Engineer: The target is acyl carrier protein: MTQGPEQTITDTIRELITRRGDTPPEITHESKIGPDLDLDSLELAELSAALEDELGSDPYSQGIIPATVGELVAFYA

The starting antibody Fv is: VH: EVQLQQSGAELVKPGASVKLSCTSSGFINDNNNMQWVKQRPEEGLEWIGRIGPLSLKTKYDPKFQGKATITVDTSSNTAYLQLNSLTSEDTALYYCTRHQFIGGTLFNYWGQGTLVTVSA VL: DIQMTQSPASLSASVGETVTITCRASGNIGSHLSWFQQKQGKSPQLLVYSTSKLADGVPSRFSGSGSGTQYSLKINSLQPEDFGTYYCQHHYRYPWTFGGGTKLEIK

In silico complex, binder last:
Amino acid sequence: MTQGPEQTITDTIRELITRRGDTPPEITHESKIGPDLDLDSLELAELSAALEDELGSDPYSQGIIPATVGELVAFYA
Amino acid sequence: EVQLQQSGAELVKPGASVKLSCTSSGFINDNNNMQWVKQRPEEGLEWIGRIGPLSLKTKYDPKFQGKATITVDTSSNTAYLQLNSLTSEDTALYYCTRHQFIGGTLFNYWGQGTLVTVSA
Amino acid sequence: DIQMTQSPASLSASVGETVTITCRASGNIGSHLSWFQQKQGKSPQLLVYSTSKLADGVPSRFSGSGSGTQYSLKINSLQPEDFGTYYCQHHYRYPWTFGGGTKLEIK
């Protein structure tokens, strides 16, 4: 047990960005998932699956669409 | 509901350029990549590239570097595919496509396709 | 770049049969694979994403499986409307290449 929800979220986002050939930017709670991170709906579906697997639930499955990383982290608070 | 309406068929000469359009309507409040796909019967589906309409970042298959240029006009929700230095190998049906992830479900939308015919 | 090899290239089967179409990736794609169906004269339609998740409205007779470099689409109890061409596509990293397609003909 070495990783909290915020770390899981940011690590998963960094992996998605790195895998597509980009350098991950600094990820903060103010980071906008679309404009700042360039995550599209297919990548969000993959994030949703990863978060459900690692954390047991995710906002996307409940119809919640976080605009920022902070909103996504707050779902797990 | 997202709908993708593509521009009409093009008949062009070798060496020319053409610019195809794809207009989105409906719910588009997230950064959904607009992707372009080429289809010739012999080659099936070929991924050309994509643009993030909010980030404006592009990615291309190396086979289309220099051949294709993808742009977007966010004020009209329209993405464009420009094809340069046309040859007979560019004769194909060109699709735009994008995803939308809502309520834990992935939706996928395709335009109707634009036929480009390159003939002497 | 990751290449997708799809097999068979064509397949004939009877209504009611079960068929399996495979895709092999030239490198590990981490289960980031989608399946599309394209009927003659129509745009492709998503069937499966993330290896095994059915897109909205897709009948449960379709199922996807696989991991690493080997992936399959299974169609149980074929129906006449299943006739067409099937494509896999990975979205692990750019470019998001497609497989060569499998033409499914009903006999």

Where do they meet?

Analyst: Around the target's acidic loop at Asp38 and Asp40, the helix from Ser41 onward, and nearby Arg19, Arg20 and Tyr60. Antibody residues carry VH or VL, numbered sequentially along each chain; all others are the target's. Every structure and outcome here is computed, not measured.

Engineer: Say what VH Asp30 to Gln does to the interaction.

Analyst: Nothing notable; the predicted interaction holds. Neither residue makes steady contact from this CDR-H1 position, so removing the charge seems to matter little. The starting design remains the baseline.

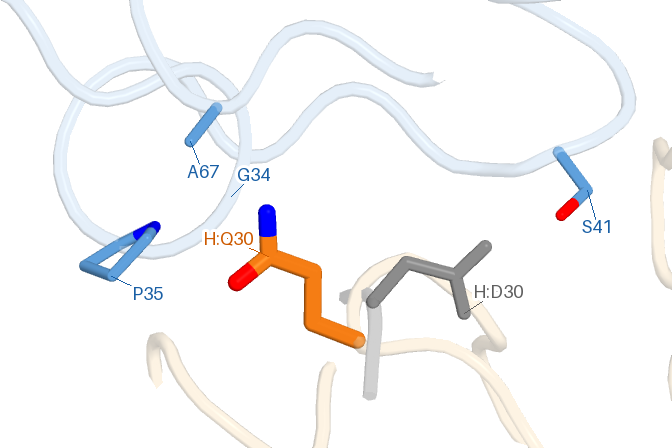
VH Asp30 to Gln near Gly34, Pro35 and Ser41, with the old side chain gray, the new one orange and target residues blue. Dashes in these pictures mark polar contacts in a single prediction; the description keeps to bonds found in a majority of the models.

Engineer: Does VH Phe101 to Pro, with VL Arg93 to Ile, impair binding?

Analyst: Yes, predicted binding is severely impaired, and the mutant is dropped. VH Phe101, in CDR-H3, lies against Ser41, Leu44, Ala45, Ser48 and Tyr60, with a backbone hydrogen bond to Ser41. VL Arg93 rests on Arg19. The mutant has no reliable placement. Proline lacks both the aromatic ring and a backbone NH, making it a suspect, though neither edit is isolated.

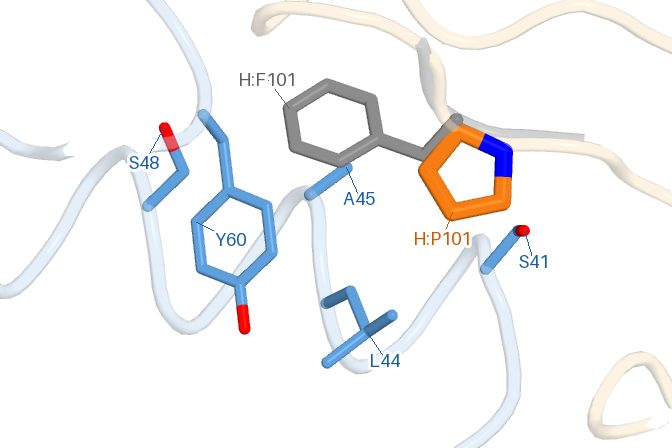
VH Phe101 to Pro, overlaid on the baseline pose, among Ser41, Leu44, Ala45, Ser48 and Tyr60.

Engineer: Would VH Asn31 to Trp, with VL His91 to Leu, make a weaker binder?

Analyst: Yes, far weaker in the prediction, so the baseline stays. VH Asn31 hydrogen-bonds to the Gly34 backbone, and VL His91 touches Leu42. With both replaced, the binder's position is uncertain. Added bulk or lost polarity could be responsible.

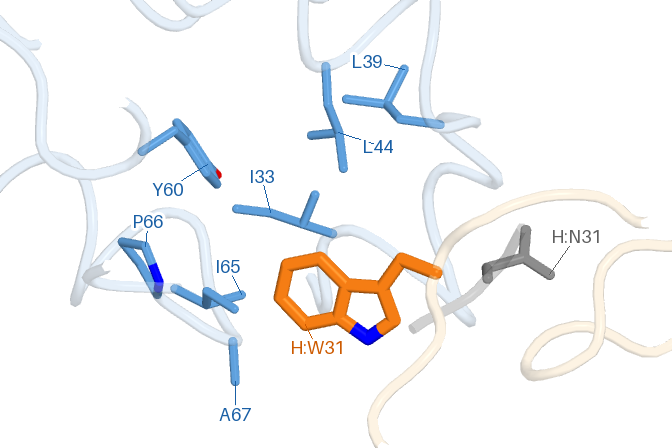
VH Asn31 to Trp, with Ile33, Leu39, Leu44 and Tyr60.

Engineer: I'm thinking about VH His99 to Tyr with VL Arg93 to Lys. Worth it?

Analyst: Probably, yes. A gain in binding is predicted, and this becomes the baseline. VH Tyr99 meets Leu42 as the histidine does, and VL Lys93 keeps the contact with Arg19. The larger ring may cover the leucine better, but the partners are unchanged and neither edit can take sole credit.

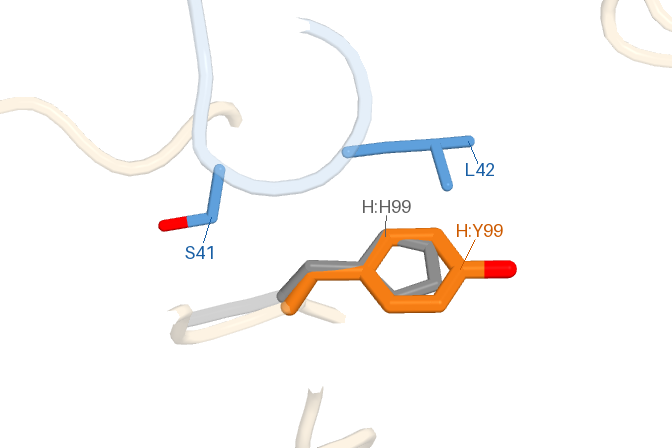
VH His99 to Tyr beside Ser41 and Leu42.

Engineer: What do VL His91 to Tyr and VL Lys93 to Arg do to the interaction?

Analyst: They loosen the modelled interaction and are not kept. In this baseline, VL His91 touches Leu42 and hydrogen-bonds to Glu46; tyrosine retains only the Leu42 contact. The restored VL Arg93 only grazes Arg19. Either loss could contribute.

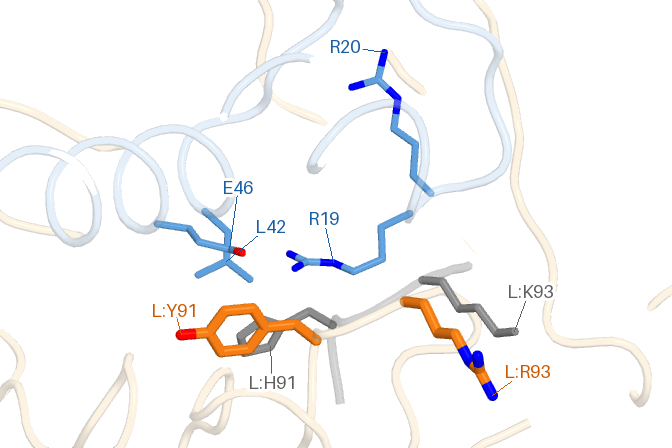
VL His91 to Tyr and VL Lys93 to Arg, with Arg19, Arg20, Leu42 and Glu46.

Engineer: Do VH Leu54 to Met and VL Tyr92 to Asp impair binding?

Analyst: No; predicted binding is left intact, and the baseline stands. VH Met54 keeps the Pro35 contact, reaches Gly34 and adds a backbone hydrogen bond to Asp38. VL Asp92 trades a backbone hydrogen bond to Arg19 for a salt bridge. However, VH Arg50 loses its salt bridge with Asp38 and sits near the like-charged Arg20, so gains and losses may cancel.

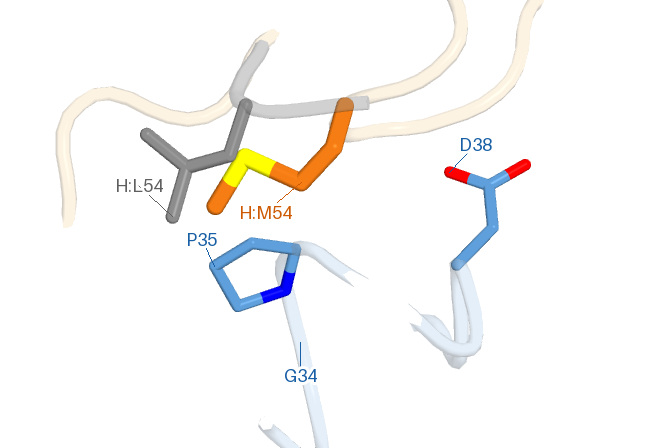
VH Leu54 to Met beside Gly34, Pro35 and Asp38.

Engineer: Is the binder weaker with VH Arg50 to Asn, VH Phe101 to Tyr and VH Gly104 to Ile?

Analyst: Yes, it is predicted to be much weaker, and all three are discarded. VH Asn50, short and neutral, gives up the Asp38 salt bridge. VH Tyr101 keeps most of the phenylalanine's contacts but loses Ser48. VH Ile104 touches Ser61 in place of glycine's backbone-to-backbone hydrogen bond with Tyr60. The VH Asn33 bond to Asp40 also goes, so the damage may be cumulative.

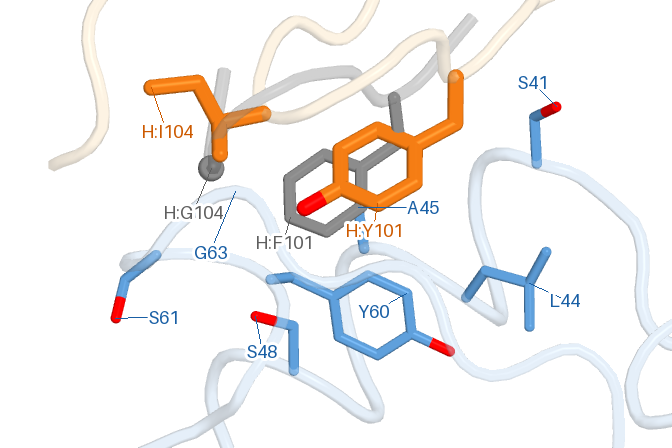
VH Phe101 to Tyr and VH Gly104 to Ile, with Ser41, Leu44, Ala45, Ser48, Tyr60 and Ser61.

Engineer: Is VH Leu106 to Lys with VL Tyr49 to Pro worth it?

Analyst: Probably not; binding is predicted to fall sharply, so the baseline is unchanged. VH Leu106 sits against Ser41 and Leu42, while VL Tyr49 is a framework residue without steady target contact. No dependable pose emerges for the mutant. Lysine may put a charge against a hydrophobic surface, or proline may distort the framework.

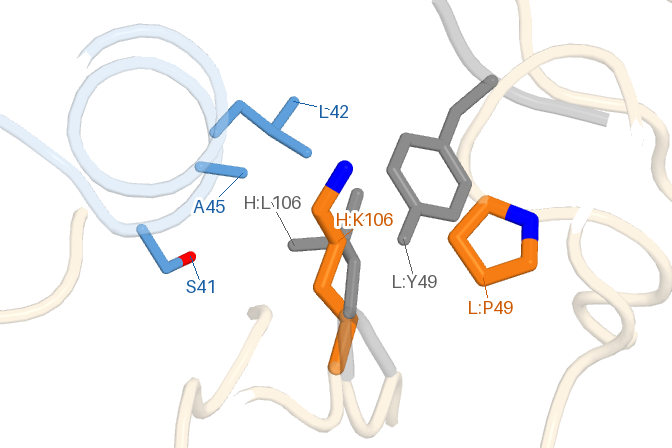
VH Leu106 to Lys and VL Tyr49 to Pro, with Ser41, Leu42 and Ala45.

Engineer: Say what VL Ser50 to Thr does.

Analyst: Nothing notable; the computed interaction holds. This CDR-L2 position has no lasting target contact with either residue, so the extra methyl apparently adds nothing. Serine stays.

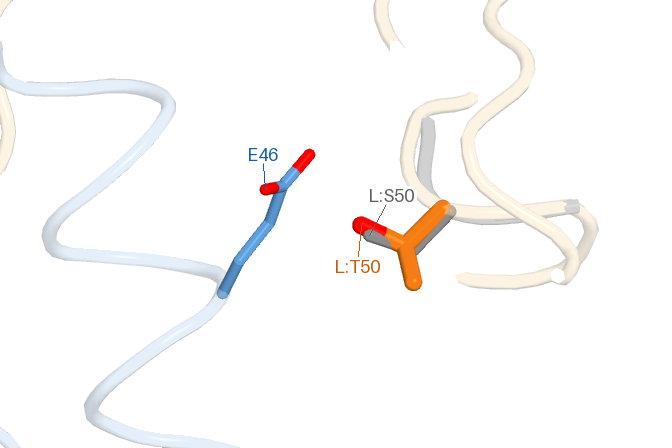
VL Ser50 to Thr, with Glu46.

Engineer: Does VH Gln100 to Ser impair binding?

Analyst: No, predicted binding is about the same. Both residues only brush Ser41, so shortening this CDR-H3 side chain seems to cost little. The baseline keeps glutamine.

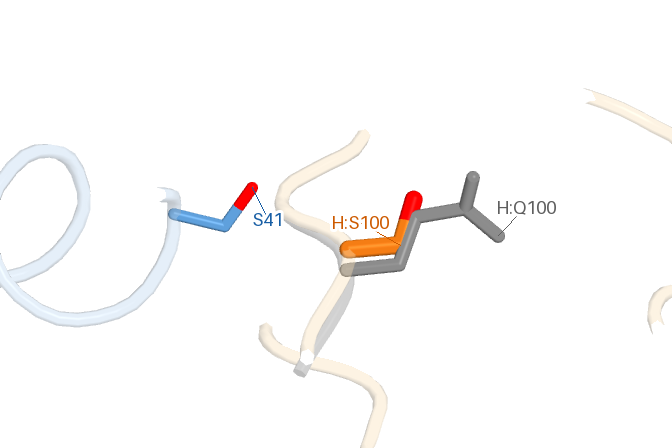
VH Gln100 to Ser near Ser41.

Engineer: I wonder whether VH Gly104 to Phe makes a weaker binder.

Analyst: Yes, a weaker one by prediction, and it is set aside. Like isoleucine, phenylalanine touches Ser61 and loses the backbone bond to Tyr60, this time with no accompanying edit. Glycine's flexibility and lack of a side chain probably let the backbones meet.

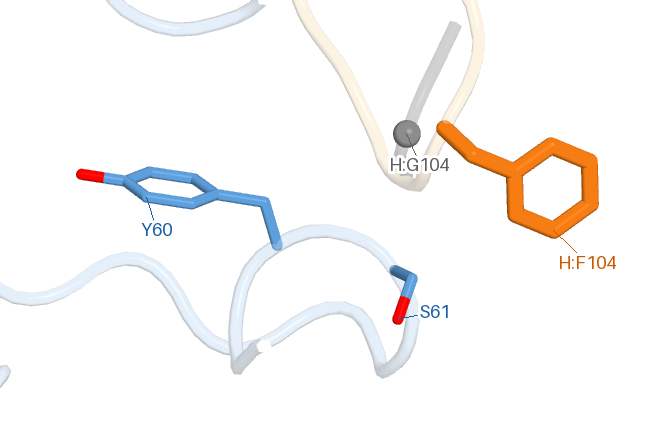
VH Gly104 to Phe beside Tyr60 and Ser61.

Engineer: What about VH Gln100 to Arg? Worth it?

Analyst: Probably not; binding is expected to fall, so glutamine remains. Arginine skims Ser41 just as glutamine and serine do, and the contacts don't explain the drop.

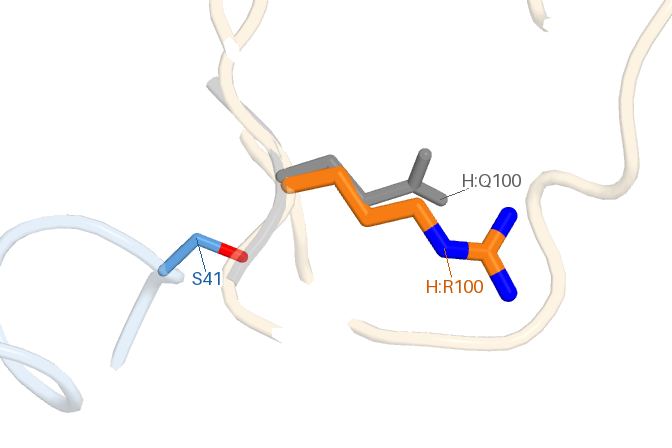
VH Gln100 to Arg near Ser41.

Engineer: What does VH Leu106 to Val do to the interaction?

Analyst: It tightens the predicted interaction and becomes the baseline. Valine keeps Leu42 but lets go of Ser41. Elsewhere, VL His32 stops resting on Arg19 and VL His91 loses its bond to Glu46. These losses don't account for a gain, though a smaller hydrophobic residue may fit more comfortably.

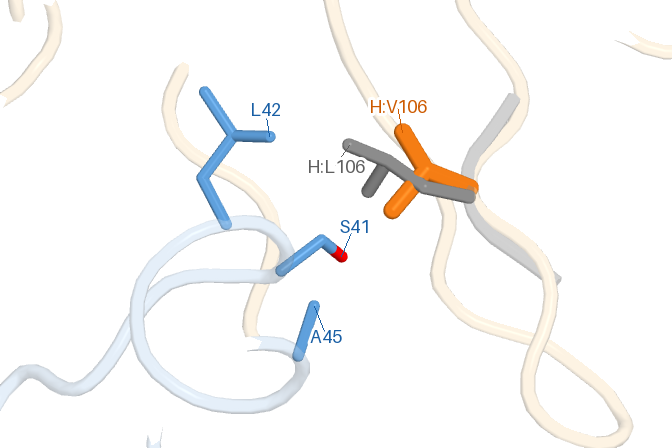
VH Leu106 to Val, with Ser41, Leu42 and Ala45.

Engineer: Do VH Gly52 to Tyr, VH Leu54 to Trp and VL Thr51 to Lys impair binding?

Analyst: No, they improve predicted binding, and all three enter the baseline. In CDR-H2, VH Gly52 hardly reaches Asp38, whereas tyrosine lies against Arg20, Asp38 and Glu43 and hydrogen-bonds to Glu43. VH Trp54 keeps Gly34 and Pro35, adding packing and a backbone hydrogen bond at Asp38. VL position 51 has no steady contact before or after.

The pose also shifts. VH Arg50 moves its salt bridge from Asp38 to Asp40, VH Asp30 replaces VH Asn32 in bonding to Ser41, and VH Asn33 loses its bond to Asp40. The rings plausibly fill spare room along the loop, but no edit is isolated.

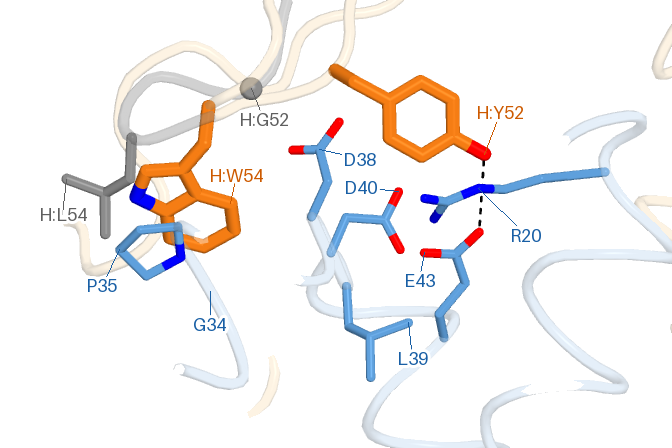
VH Gly52 to Tyr and VH Leu54 to Trp, with Arg20, Gly34, Pro35, Asp38, Asp40 and Glu43.

Engineer: Do VH Lys57 to Leu and VH Gly104 to Lys make it a weaker binder?

Analyst: Not weaker, just about equivalent in the prediction, so the baseline stays. VH Leu57 forfeits a salt bridge with Asp22. VH Lys104 loses the Tyr60 backbone bond but touches Ser61, hydrogen-bonds to Ser48 and forms salt bridges with Glu52 and Asp58. Those polar contacts, which phenylalanine and isoleucine don't make, may offset the losses.

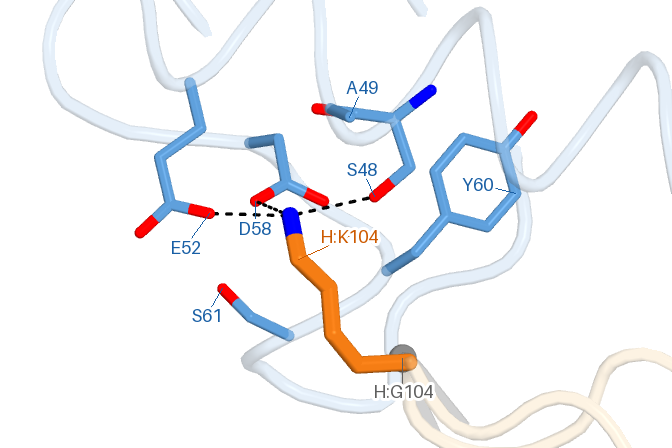
VH Gly104 to Lys, with Ser48, Glu52, Asp58, Tyr60 and Ser61.

Engineer: Which design is best overall?

Analyst: The one carrying VH Tyr52, Trp54, Tyr99 and Val106 with VL Lys51 and Lys93. It is predicted to bind far better than the start, with moderate confidence in its interface: VH: EVQLQQSGAELVKPGASVKLSCTSSGFINDNNNMQWVKQRPEEGLEWIGRIYPWSLKTKYDPKFQGKATITVDTSSNTAYLQLNSLTSEDTALYYCTRYQFIGGTVFNYWGQGTLVTVSA VL: DIQMTQSPASLSASVGETVTITCRASGNIGSHLSWFQQKQGKSPQLLVYSKSKLADGVPSRFSGSGSGTQYSLKINSLQPEDFGTYYCQHHYKYPWTFGGGTKLEIK

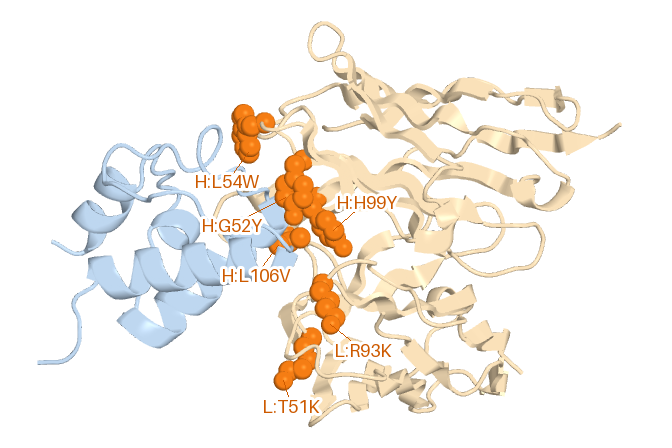
The final complex, target pale blue and binder pale orange, with side chains that differ from the start as orange spheres.

Engineer: So what does this target want from a binder?

Analyst: The predictions favor hydrophobic and aromatic cover on the helix: VH Phe101 across Ser41 to Ser48 and Tyr60, and VH Tyr99, VL His91 and VL Trp96 around Leu42. Nearby, VH position 106 does better with valine than leucine, and VH Gly104 allows backbone contact with Tyr60.

Along the acidic loop, they favor the large rings of VH Tyr52 and VH Trp54, taken together. Positive side chains meet specific carboxylates: VH Arg50 at Asp40, and VH Lys57 and VH Lys59 at Asp22. Polar aromatics serve the other side, with VL His32 and VL His91 bonding to Glu46, and VL Tyr92 and VL Tyr94 against Arg19 and Arg20.

They disfavor bulky hydrophobics at VH position 104 and arginine at VH position 100. Proline at VH position 101 or VL position 49, lysine at VH position 106, tryptophan at VH position 31 and replacing VL His91 also look risky, though each appears only alongside another edit.